# Tuning an antibody against a Streptomyces SSB domain

The target is the SSB domain of single-stranded DNA-binding protein 2 from Streptomyces avermitilis. The site spans beta strands and adjoining loops, with a mix of charged, polar and hydrophobic side chains.

Target sequence: MNETIVCVVGNVATRPVYRELASGASARFRLAVTSRYWDREKSEWKDGHTNFFTVWANRALATNVGASLSVGDPVVVQGRLKVRTEAREGQNWTSADIDALAVGHDL

Starting antibody Fv: VH: QVELVQSGAEVKKPGESLKISCKGSGYSFTFYFIGWVRQAPGKGLEWMGIIDTANGNTRYSPSFQGQVTISADKSISTAYLQWSSLKASDTAMYYCARNLGESYDITLAYWGQGTLVTVSS VL: DIALTQPASVSGSPGQSITISCTGTSSDVEDSDFVSWYQQHPGKAPKLMIYEDDRRPSGVSNRFSGSKSGNTASLTISGLQAEDEADYYCSSSDARGFTMVFGGGTKLTVL

Modelled complex:
């Protein structure tokens, strides 16, 4: 089993979308993960690159995500990373999805 | 204050190239998508496509795939819409718009003032 | 295949409530696709009125409400005012939220 397991810390970027499916509850939201660095010349922290992930949750986790998360919330997400590229005529759309195993508020 | 300022009106002849611009300010440019919307005179809105300003990924409406190029230069917070060879049927108002951000989908919340493109012989 | 059908025009008197419909084919308007509504006055850029089926952006009057049932979304304007006279467009996005289509638009006349 060659799965890519990640643990990422970020902020909920979009309101969770919750659905009841035949296979059980499903929820999804976008997570923003912004690196920060110390600018020695200005003695201040600055924002670096932001990575966006689509976080998927299933069953009981989906219900808890749908009930508990709000836009802006700091969260920790542990799950399986999947990087997908959808090819089109001379253009690619690459996305990073996390199939969440756990989601918690970052306290 | 989020603001999108588009380049000025254009009068062109068929066969000419054109690149119009949309400069964003008051927000982190690479955090959001920029979409382009066409409105022919007296007609409705037509979604043309979007760009992820962070990485340059684009998606086009099937009606516009291969007809225009959407691009961005994140170093100057500017998105572009470009034609290699204009047609008279390209005469329209062109809007750029930024997504809301907190919406899961690309809901277009902040709109530029529009760029009128007139293509006539 | 995404296609959104709106009535070409609707009218109402000041103080009335009116509803503008937006009907998709098959699954275009269903639970995994969100509907948004835009208002456009003549010569102006569109304004977002409703997103994610029924949510209002900050600064939009609570006289505007959205709903969705099956393949049909509705924009309801209560307490109709002269300034509400404009064109109204629905839009629908795909399940991943990165593409959209506009409906044909509805002209609202306030008599």
């Amino acid at each position: 089993m060659n799965e890519t397991i990640v643990c990422v810390v970020g902020n909920v970027a979009t309101r969770p979308v919750y659905r009841e499916l035949a296979s059980g509850a499903s929820a999804r939201f976008r997570l923003a993960v912004t690196s920060r660095y110390w600018d020695r010349e200005k003695s201040e922290w600055k924002d670096g690159h932001t990575n966006f992930f689509t976080v998927w949750a299933n069953r009981a986790l989906a219900t808890n995500v749908g009930a508990s998360l709000s836009v802006g919330d700091p969260v920790v997400v542990q799950g399986r990373l999947k990087v997908r590229t959808e090819a089109r005529e001379g253009q690619n759309w690459t996305s990073a999805d996390i199939d969440a195993l756990a989601v918690g508020h970052d306290l | 204050q989020v603001e999108l300022v588009q380049s000025g009106a254009e009068v062109k002849k068929p066969g000419e190239s054109l690149k119009i611009s949309c400069k964003g300010s008051g927000y982190s440019f690479t955090f959001y998508f920029i979409g382009w919307v066409r409105q022919a005179p007296g007609k409705g809105l037509e979604w043309m496509g979007i760009i992820d300003t962070a990485n340059g990924n684009t998606r086009y409406s099937p009606s516009f795939q291969g007809q225009v190029t959407i691009s961005a230069d994140k170093s100057i917070s500017t998105a572009y819409l470009q034609w290699s060879s204009l047609k008279a049927s390209d005469t329209a108002m062109y809007y750029c718009a930024r997504n809301l951000g907190e919406s899961y989908d690309i809901t277009l919340a902040y709109w530029g003032q529009g760029t009128l493109v007139t293509v006539s012989s | 295949d995404i296609a959104l059908t709106q009535p070409a025009s609707v009218s109402g008197s000041p103080g009335q409530s009116i509803t503008i419909s937006c009907t998709g084919t098959s699954s275009d308007v269903e639970d995994s696709d969100f509907v948004s509504w835009y208002q456009q006055h003549p010569g102006k850029a569109p304004k977002l009125m409703i997103y994610e089926d029924d949510r209002r952006p900050s600064g939009v009057s609570n006289r505007f409400s959205g709903s969705k049932s099956g393949n049909t979304a509705s924009l309801t304007i209560s307490g109709l005012q002269a300034e509400d006279e404009a064109d109204y467009y629905c839009s629908s996005s795909d399940a991943r939220g990165f593409t959209m289509v506009f409906g044909g638009g509805t002209k609202l006349t306030v008599l």

Antibody residues are marked HC (heavy chain) or LC (light chain), and unmarked residues belong to the target. Numbering runs sequentially along each chain. All structures and binding effects here are computed, and none has been tested experimentally.

## Candidate 1

Problem: What does HC R59->E, in CDR-H2, do to the starting design?

Solution: Predicted binding is far weaker, so the start remains the working design. HC R59 lies against W93 and forms a salt bridge with E86. The variant cannot be placed reliably, perhaps because glutamate turns that attraction into repulsion.

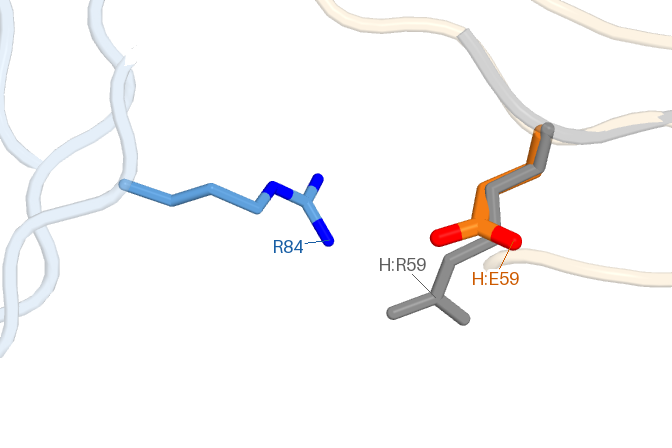
HC R59->E near R84, with the old binder overlaid on the new pose, the old side chain gray, the new orange and the target blue. Each close-up shows one of several predicted models, with close polar atoms joined by dashes; a bond that most other predictions lack is treated as absent in the text.

## Candidate 2

Problem: How do HC F31->Y (CDR-H1), HC E102->D (CDR-H3) and LC S32->Y (CDR-L1) fare together?

Solution: They are expected to reduce affinity and are dropped. Originally, HC F31 rests on A32, T50 and F52, HC E102 pairs backbones with R15, and LC S32 grazes R19 and R28. With no dependable new pose, the cause is unclear.

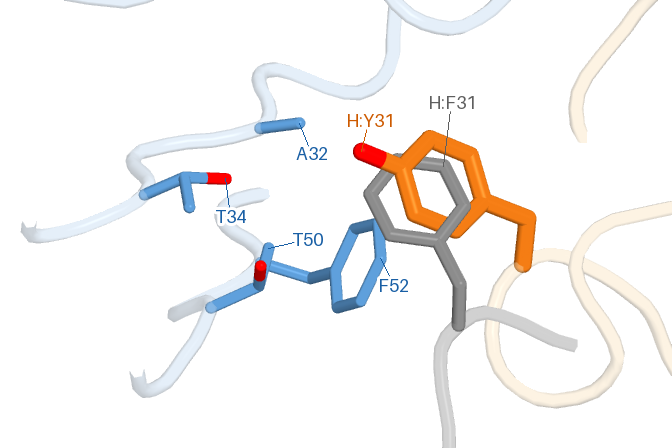
HC F31->Y with A32, T34, T50 and F52.

## Candidate 3

Problem: What follows from LC R96->E in CDR-L3?

Solution: Predicted affinity is far higher, and the swap joins the working design. The arginine hydrogen-bonds to R30 through its backbone but sits near the like-charged R84. Glutamate makes a salt bridge with R88 and a backbone hydrogen bond to R28, while HC E102 gains a salt bridge with R15. An acid probably suits this arginine-rich patch better.

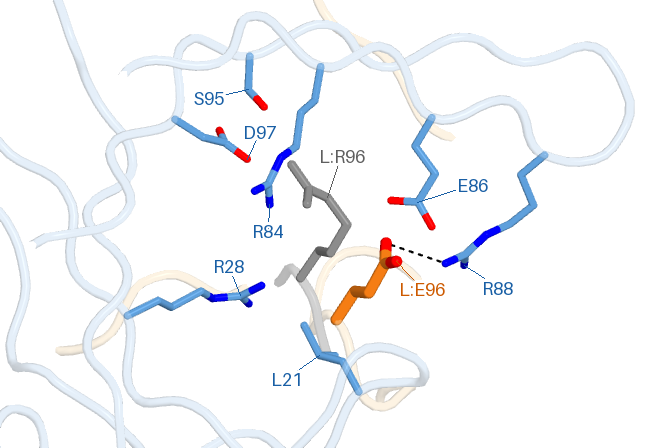
LC R96->E among R28, R84, E86 and R88.

## Candidate 4

Problem: How does LC F34->K in CDR-L1 affect binding?

Solution: By the model, this candidate is much less likely to bind, so phenylalanine stays. Its ring covers V17 and R19, whereas lysine yields no trustworthy pose. Losing that packing and placing a positive charge beside an arginine may both contribute.

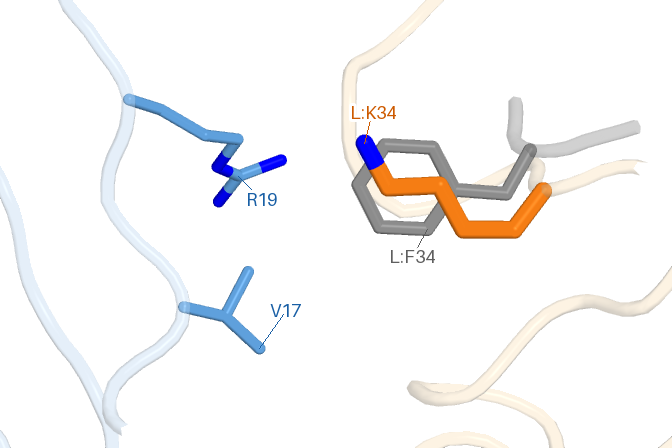
LC F34->K with V17 and R19.

## Candidate 5

Problem: With LC E96 in place, what do HC F31->Y, HC E102->D and LC S32->Y do?

Solution: The trio is again predicted to be harmful and is left out. LC Y32 hydrogen-bonds to R19 and reaches L21, and HC D102 preserves the links to R15. However, HC Y31 keeps F52 but loses A13 and A32, and HC F33 leaves W93. Those losses may outweigh the gains, though no single swap can be blamed.

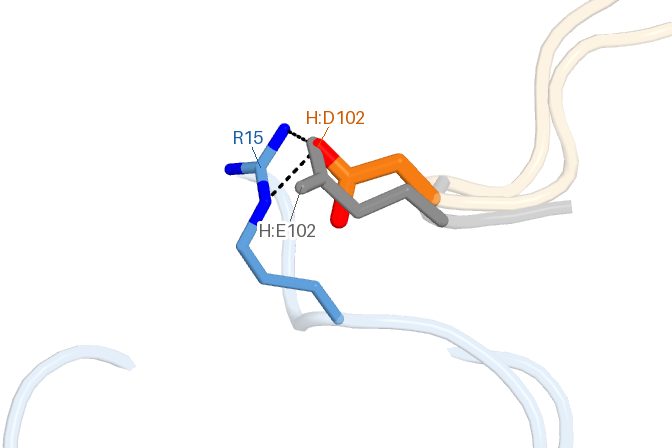
HC E102->D beside R15.

## Candidate 6

Problem: What is the effect of HC F31->W alone?

Solution: Predicted affinity is lower, and the swap is declined. Tryptophan meets the same A13, A32 and F52, but HC F33 loses W93, and HC Y60 and HC Q65 lose hydrogen bonds to Q91. The larger ring may nudge the heavy chain away from those partners.

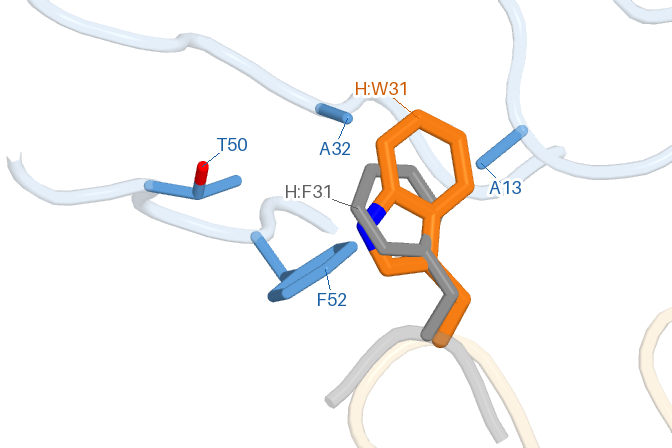
HC F31->W with A13, A32, T50 and F52.

## Candidate 7

Problem: What happens when HC E102->D and HC S103->P, both in CDR-H3, accompany LC S32->Y?

Solution: The set is expected to enhance affinity, and all three are carried forward. The salt bridge from HC 102 moves from R15 to R28, and HC Y104 gives up T14 and R30 to lie against W56 and hydrogen-bond to D97. LC Y32 adds packing against L21. HC P103, like the serine, makes only glancing contact, so it may act by shaping the loop, but its contribution is not isolated.

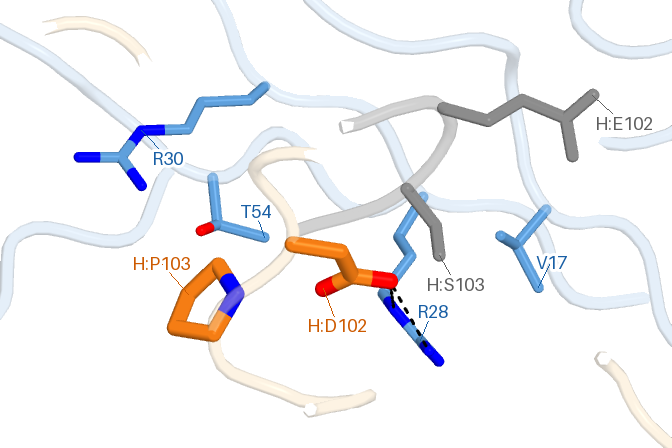
HC E102->D and HC S103->P with V17, R28, R30 and T54, the old binder overlaid on the new pose.

## Candidate 8

Problem: How does LC G97->T in CDR-L3 perform?

Solution: Predicted binding is about the same, and glycine stays. It has no lasting target contact, and threonine only brushes R88, which suggests a peripheral position.

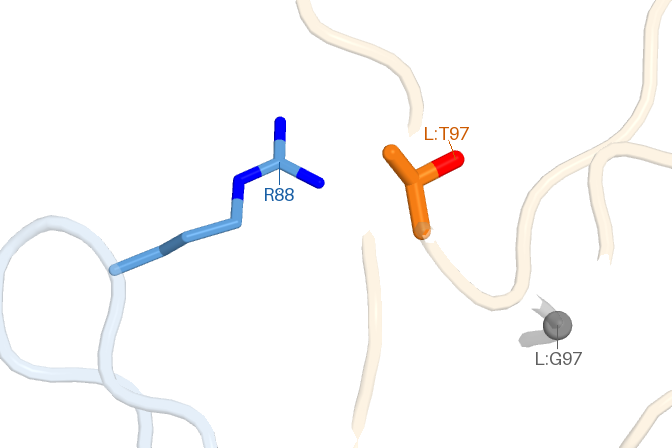
LC G97->T near R88, with the old binder superimposed on the new pose.

## Candidate 9

Problem: What comes of HC F33->D in CDR-H1 with HC A54->V and HC R59->H in CDR-H2?

Solution: Predicted affinity is much lower, and none is kept. HC F33 contacts R30 and W93, while aspartate holds neither. HC H59 retains W93 but forfeits the E86 salt bridge, and HC V54 still meets F52. The lost ring and ion pair are plausible causes that cannot be separated here.

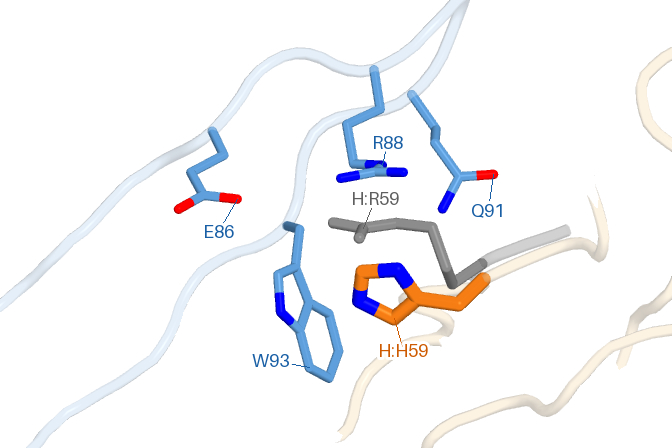
HC R59->H with E86, R88, Q91 and W93.

## Candidate 10

Problem: How do LC V29->I and LC F34->Y in CDR-L1 combine with LC R55->E in CDR-L2?

Solution: They are predicted to be harmless but bring no clear gain and are not adopted. LC 29 stays off the target, and LC Y34 trades V17 packing for a hydrogen bond to R19. LC E55 removes a like charge near R15 but also the contact, and LC E52 loses its R15 salt bridge. These changes may cancel.

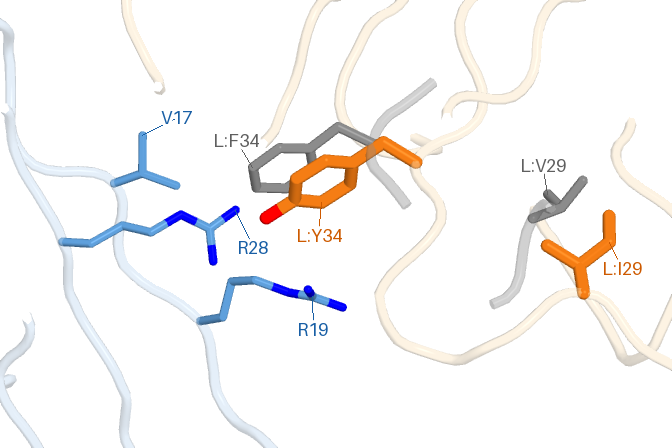
LC F34->Y and LC V29->I with V17, R19 and R28.

## Candidate 11

Problem: What do HC N57->I (CDR-H2), HC Y104->L (CDR-H3) and LC D31->Y (CDR-L1) do together?

Solution: The model finds binding far less likely, so the working design stands. Beforehand, HC N57 touches W93, LC D31 skims R19 and L21, and HC Y104 sits against R28, T54 and W56 while bonding to D97. Leucine cannot make that hydrogen bond, but without a reliable pose this explanation is tentative.

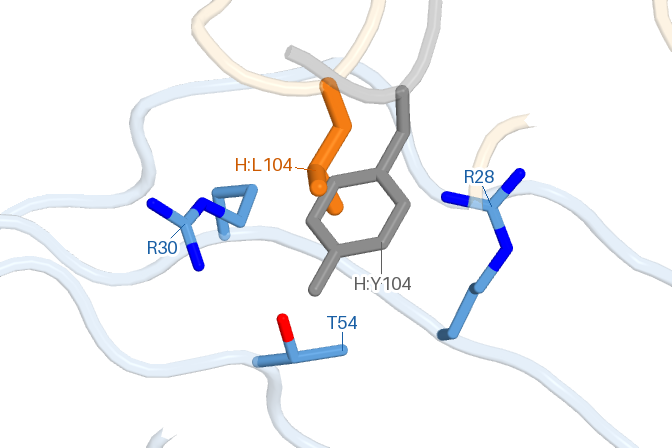
HC Y104->L with R28, R30 and T54, the old binder overlaid on the new pose.

## Candidate 12

Problem: What about HC N57->S, HC Y104->I and LC D31->R?

Solution: Predicted binding is weaker, and the set is discarded. HC S57 keeps W93 and adds a hydrogen bond to the T94 backbone, while LC R31 finds no steady partner. HC I104 retains R28 and W56 but loses T54 and D97. Tyrosine's ring and hydroxyl may be missed, although the other swaps could contribute.

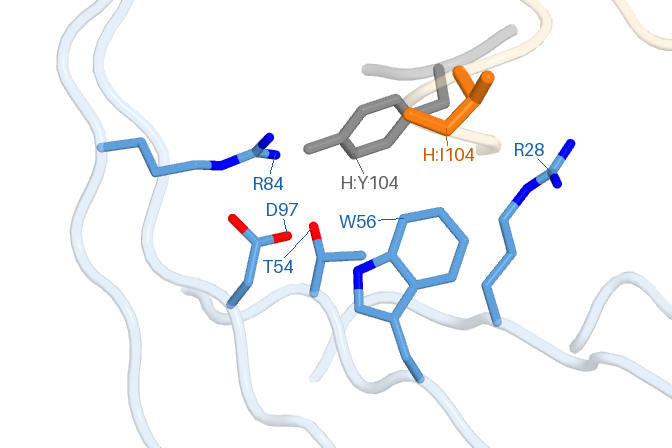
HC Y104->I with R28, T54, W56, R84 and D97.

## Candidate 13

Problem: What results from LC D33->E in CDR-L1?

Solution: Predicted affinity hardly moves, so aspartate stays. It has no persistent contact, whereas the longer glutamate forms salt bridges with R19 and R28. LC Y32 does lose L21, but the contacts do not readily explain the flat result.

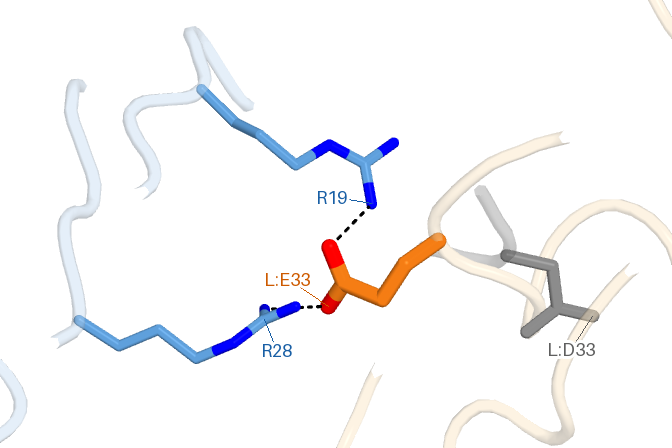
LC D33->E with R19 and R28.

## Candidate 14

Problem: How does HC P103->Q fare alongside LC E52->Q and LC R55->Y in CDR-L2?

Solution: The combination is expected to reduce affinity sharply and is rejected. LC Q52 touches T14 instead of pairing with R15, LC Y55 keeps R15 and reaches V71, and HC Q103 bonds to the T94 backbone. The antibody sits differently, possibly because both the proline's constraint and a salt bridge are gone.

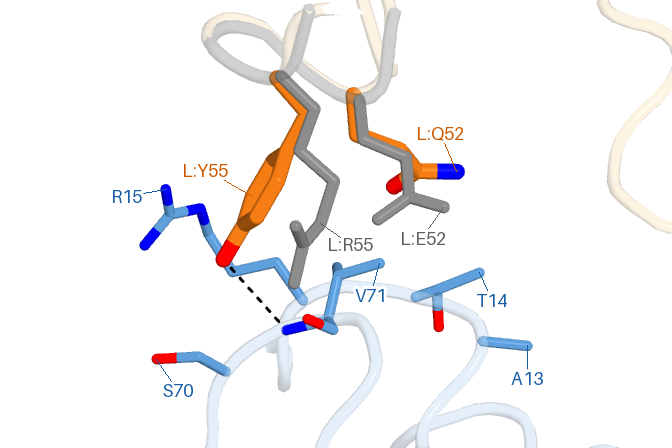
LC R55->Y and LC E52->Q near T14, R15 and V71, the old binder superimposed on the new pose.

## Candidate 15

Problem: What follows from HC Y104->W with LC E30->Y and LC D31->S in CDR-L1?

Solution: Predicted binding is far weaker, and nothing carries forward. Tryptophan lacks tyrosine's hydroxyl, the likely partner of D97, and the LC swaps remove two acids that lightly touch R19. Either change could matter, but no credible pose emerges to show how.

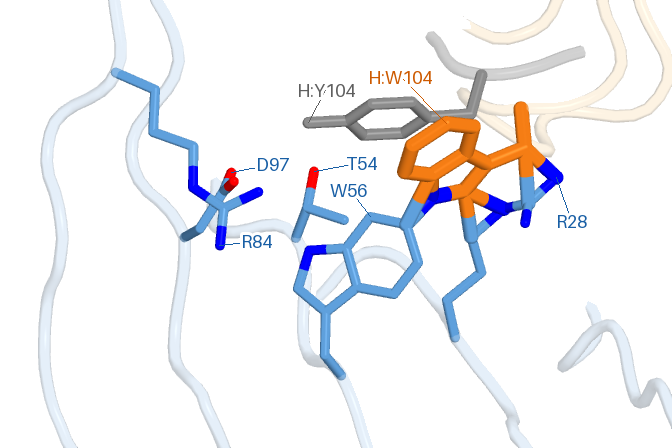
HC Y104->W with R28, T54, W56, R84 and D97.

## Candidate 16

Problem: What does LC F98->E in CDR-L3 change?

Solution: Expected affinity is roughly unchanged, and phenylalanine is retained. The pose shifts as packing against W93 gives way to a salt bridge with R88, and HC F33 and HC D52 also leave W93. The ion pair may offset the lost packing.

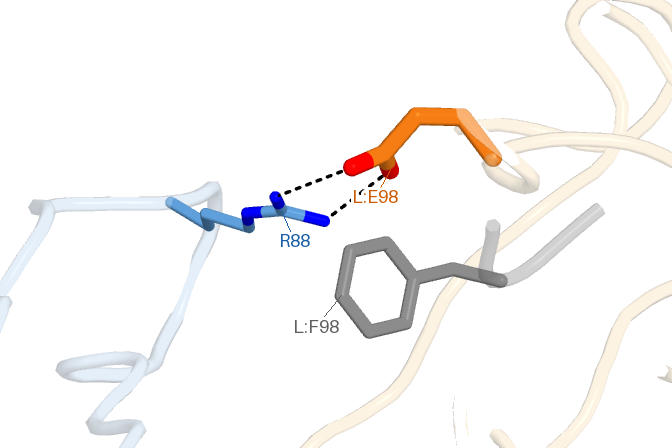
LC F98->E near R88, with the old binder overlaid on the new pose.

## Candidate 17

Problem: How does the design respond to HC L100->Y in CDR-H3?

Solution: The swap is predicted to be harmful, so leucine stays. Both side chains merely graze T14, leaving no local explanation. Elsewhere HC A54 loses F52, which hints at an indirect effect of the bulkier residue.

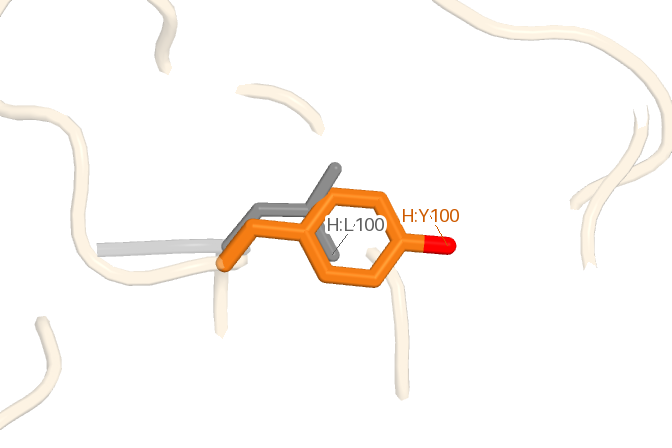
HC L100->Y, with no target residue near enough to draw.

## Candidate 18

Problem: What does LC F34->Y do on its own?

Solution: Predicted binding stays about level, and the working design is unchanged. Phenylalanine lies against V17 and R19, while tyrosine here only skims R19. With HC T30 and HC Y32 gaining F52 and T14 respectively, heavy-chain contacts may compensate.

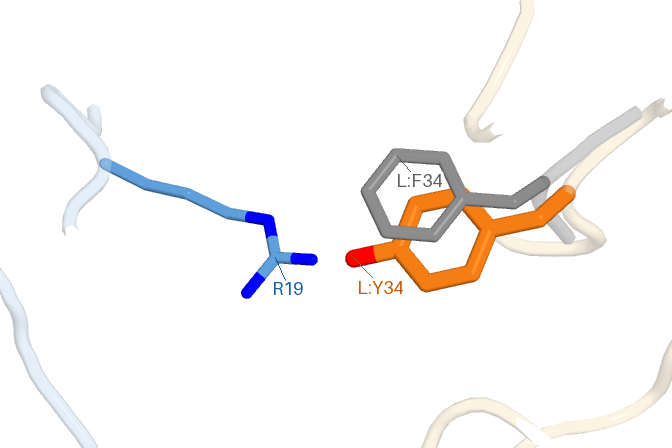
LC F34->Y near R19, with the old binder superimposed on the new pose.

## Candidate 19

Problem: What does HC F31->Y do on its own?

Solution: Predicted affinity is slightly higher, and the swap is kept. Tyrosine holds A32 and F52 and adds A13, while LC Y32 gains R19. This extra packing may explain the small edge. In candidate 5 the same tyrosine reaches only F52, so its fit seems to depend on the rest of the interface.

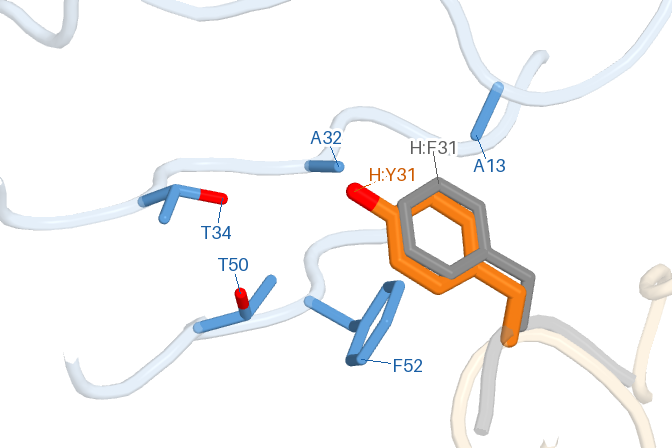
HC F31->Y with A13, A32, T34, T50 and F52.

## The final design and what the target favors

The best design carries HC F31->Y, HC E102->D, HC S103->P, LC S32->Y and LC R96->E. Its predicted binding is far stronger than the start's, with moderate confidence in the modeled interface.

Final sequence: VH: QVELVQSGAEVKKPGESLKISCKGSGYSFTYYFIGWVRQAPGKGLEWMGIIDTANGNTRYSPSFQGQVTISADKSISTAYLQWSSLKASDTAMYYCARNLGDPYDITLAYWGQGTLVTVSS VL: DIALTQPASVSGSPGQSITISCTGTSSDVEDYDFVSWYQQHPGKAPKLMIYEDDRRPSGVSNRFSGSKSGNTASLTISGLQAEDEADYYCSSSDAEGFTMVFGGGTKLTVL

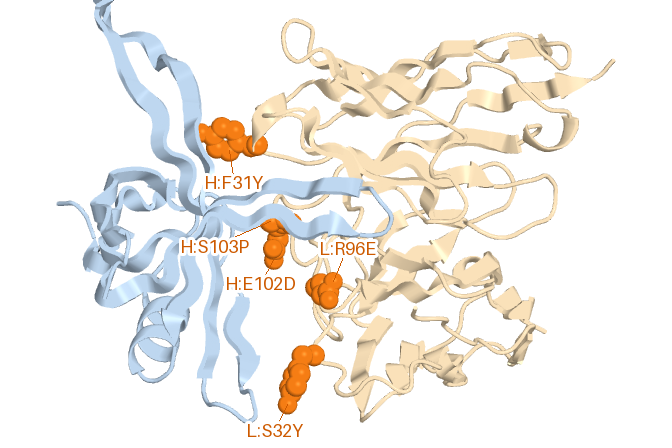
The final complex, with the target pale blue, the antibody pale orange and side chains that differ from the start as orange spheres.

The predictions favor well-placed acids facing this target's arginines. Glutamate at LC 96 is the clearest single gain, although its R88 salt bridge is not among the final contacts. In the final model, HC D102 pairs with R28, HC D52 with R30 and LC E52 with R15. Extra negative charge is not always useful: glutamate is neutral at LC 98 and strongly disfavored at HC 59, where arginine is preferred.

They also favor aromatic packing. Tyrosine or phenylalanine suits HC 31 over A32 and F52, and either suits LC 34 near R19. HC F33, HC N57, HC R59 and LC F98 surround W93. HC Y104 meets R28, T54, W56 and D97, with HC P103 possibly shaping its loop, though the evidence for both comes from combined swaps.

The models argue against lysine at LC 34, tryptophan at HC 31 and tyrosine at HC 100. More tentatively, they discourage replacing HC F33, HC P103, HC Y104 or LC E52.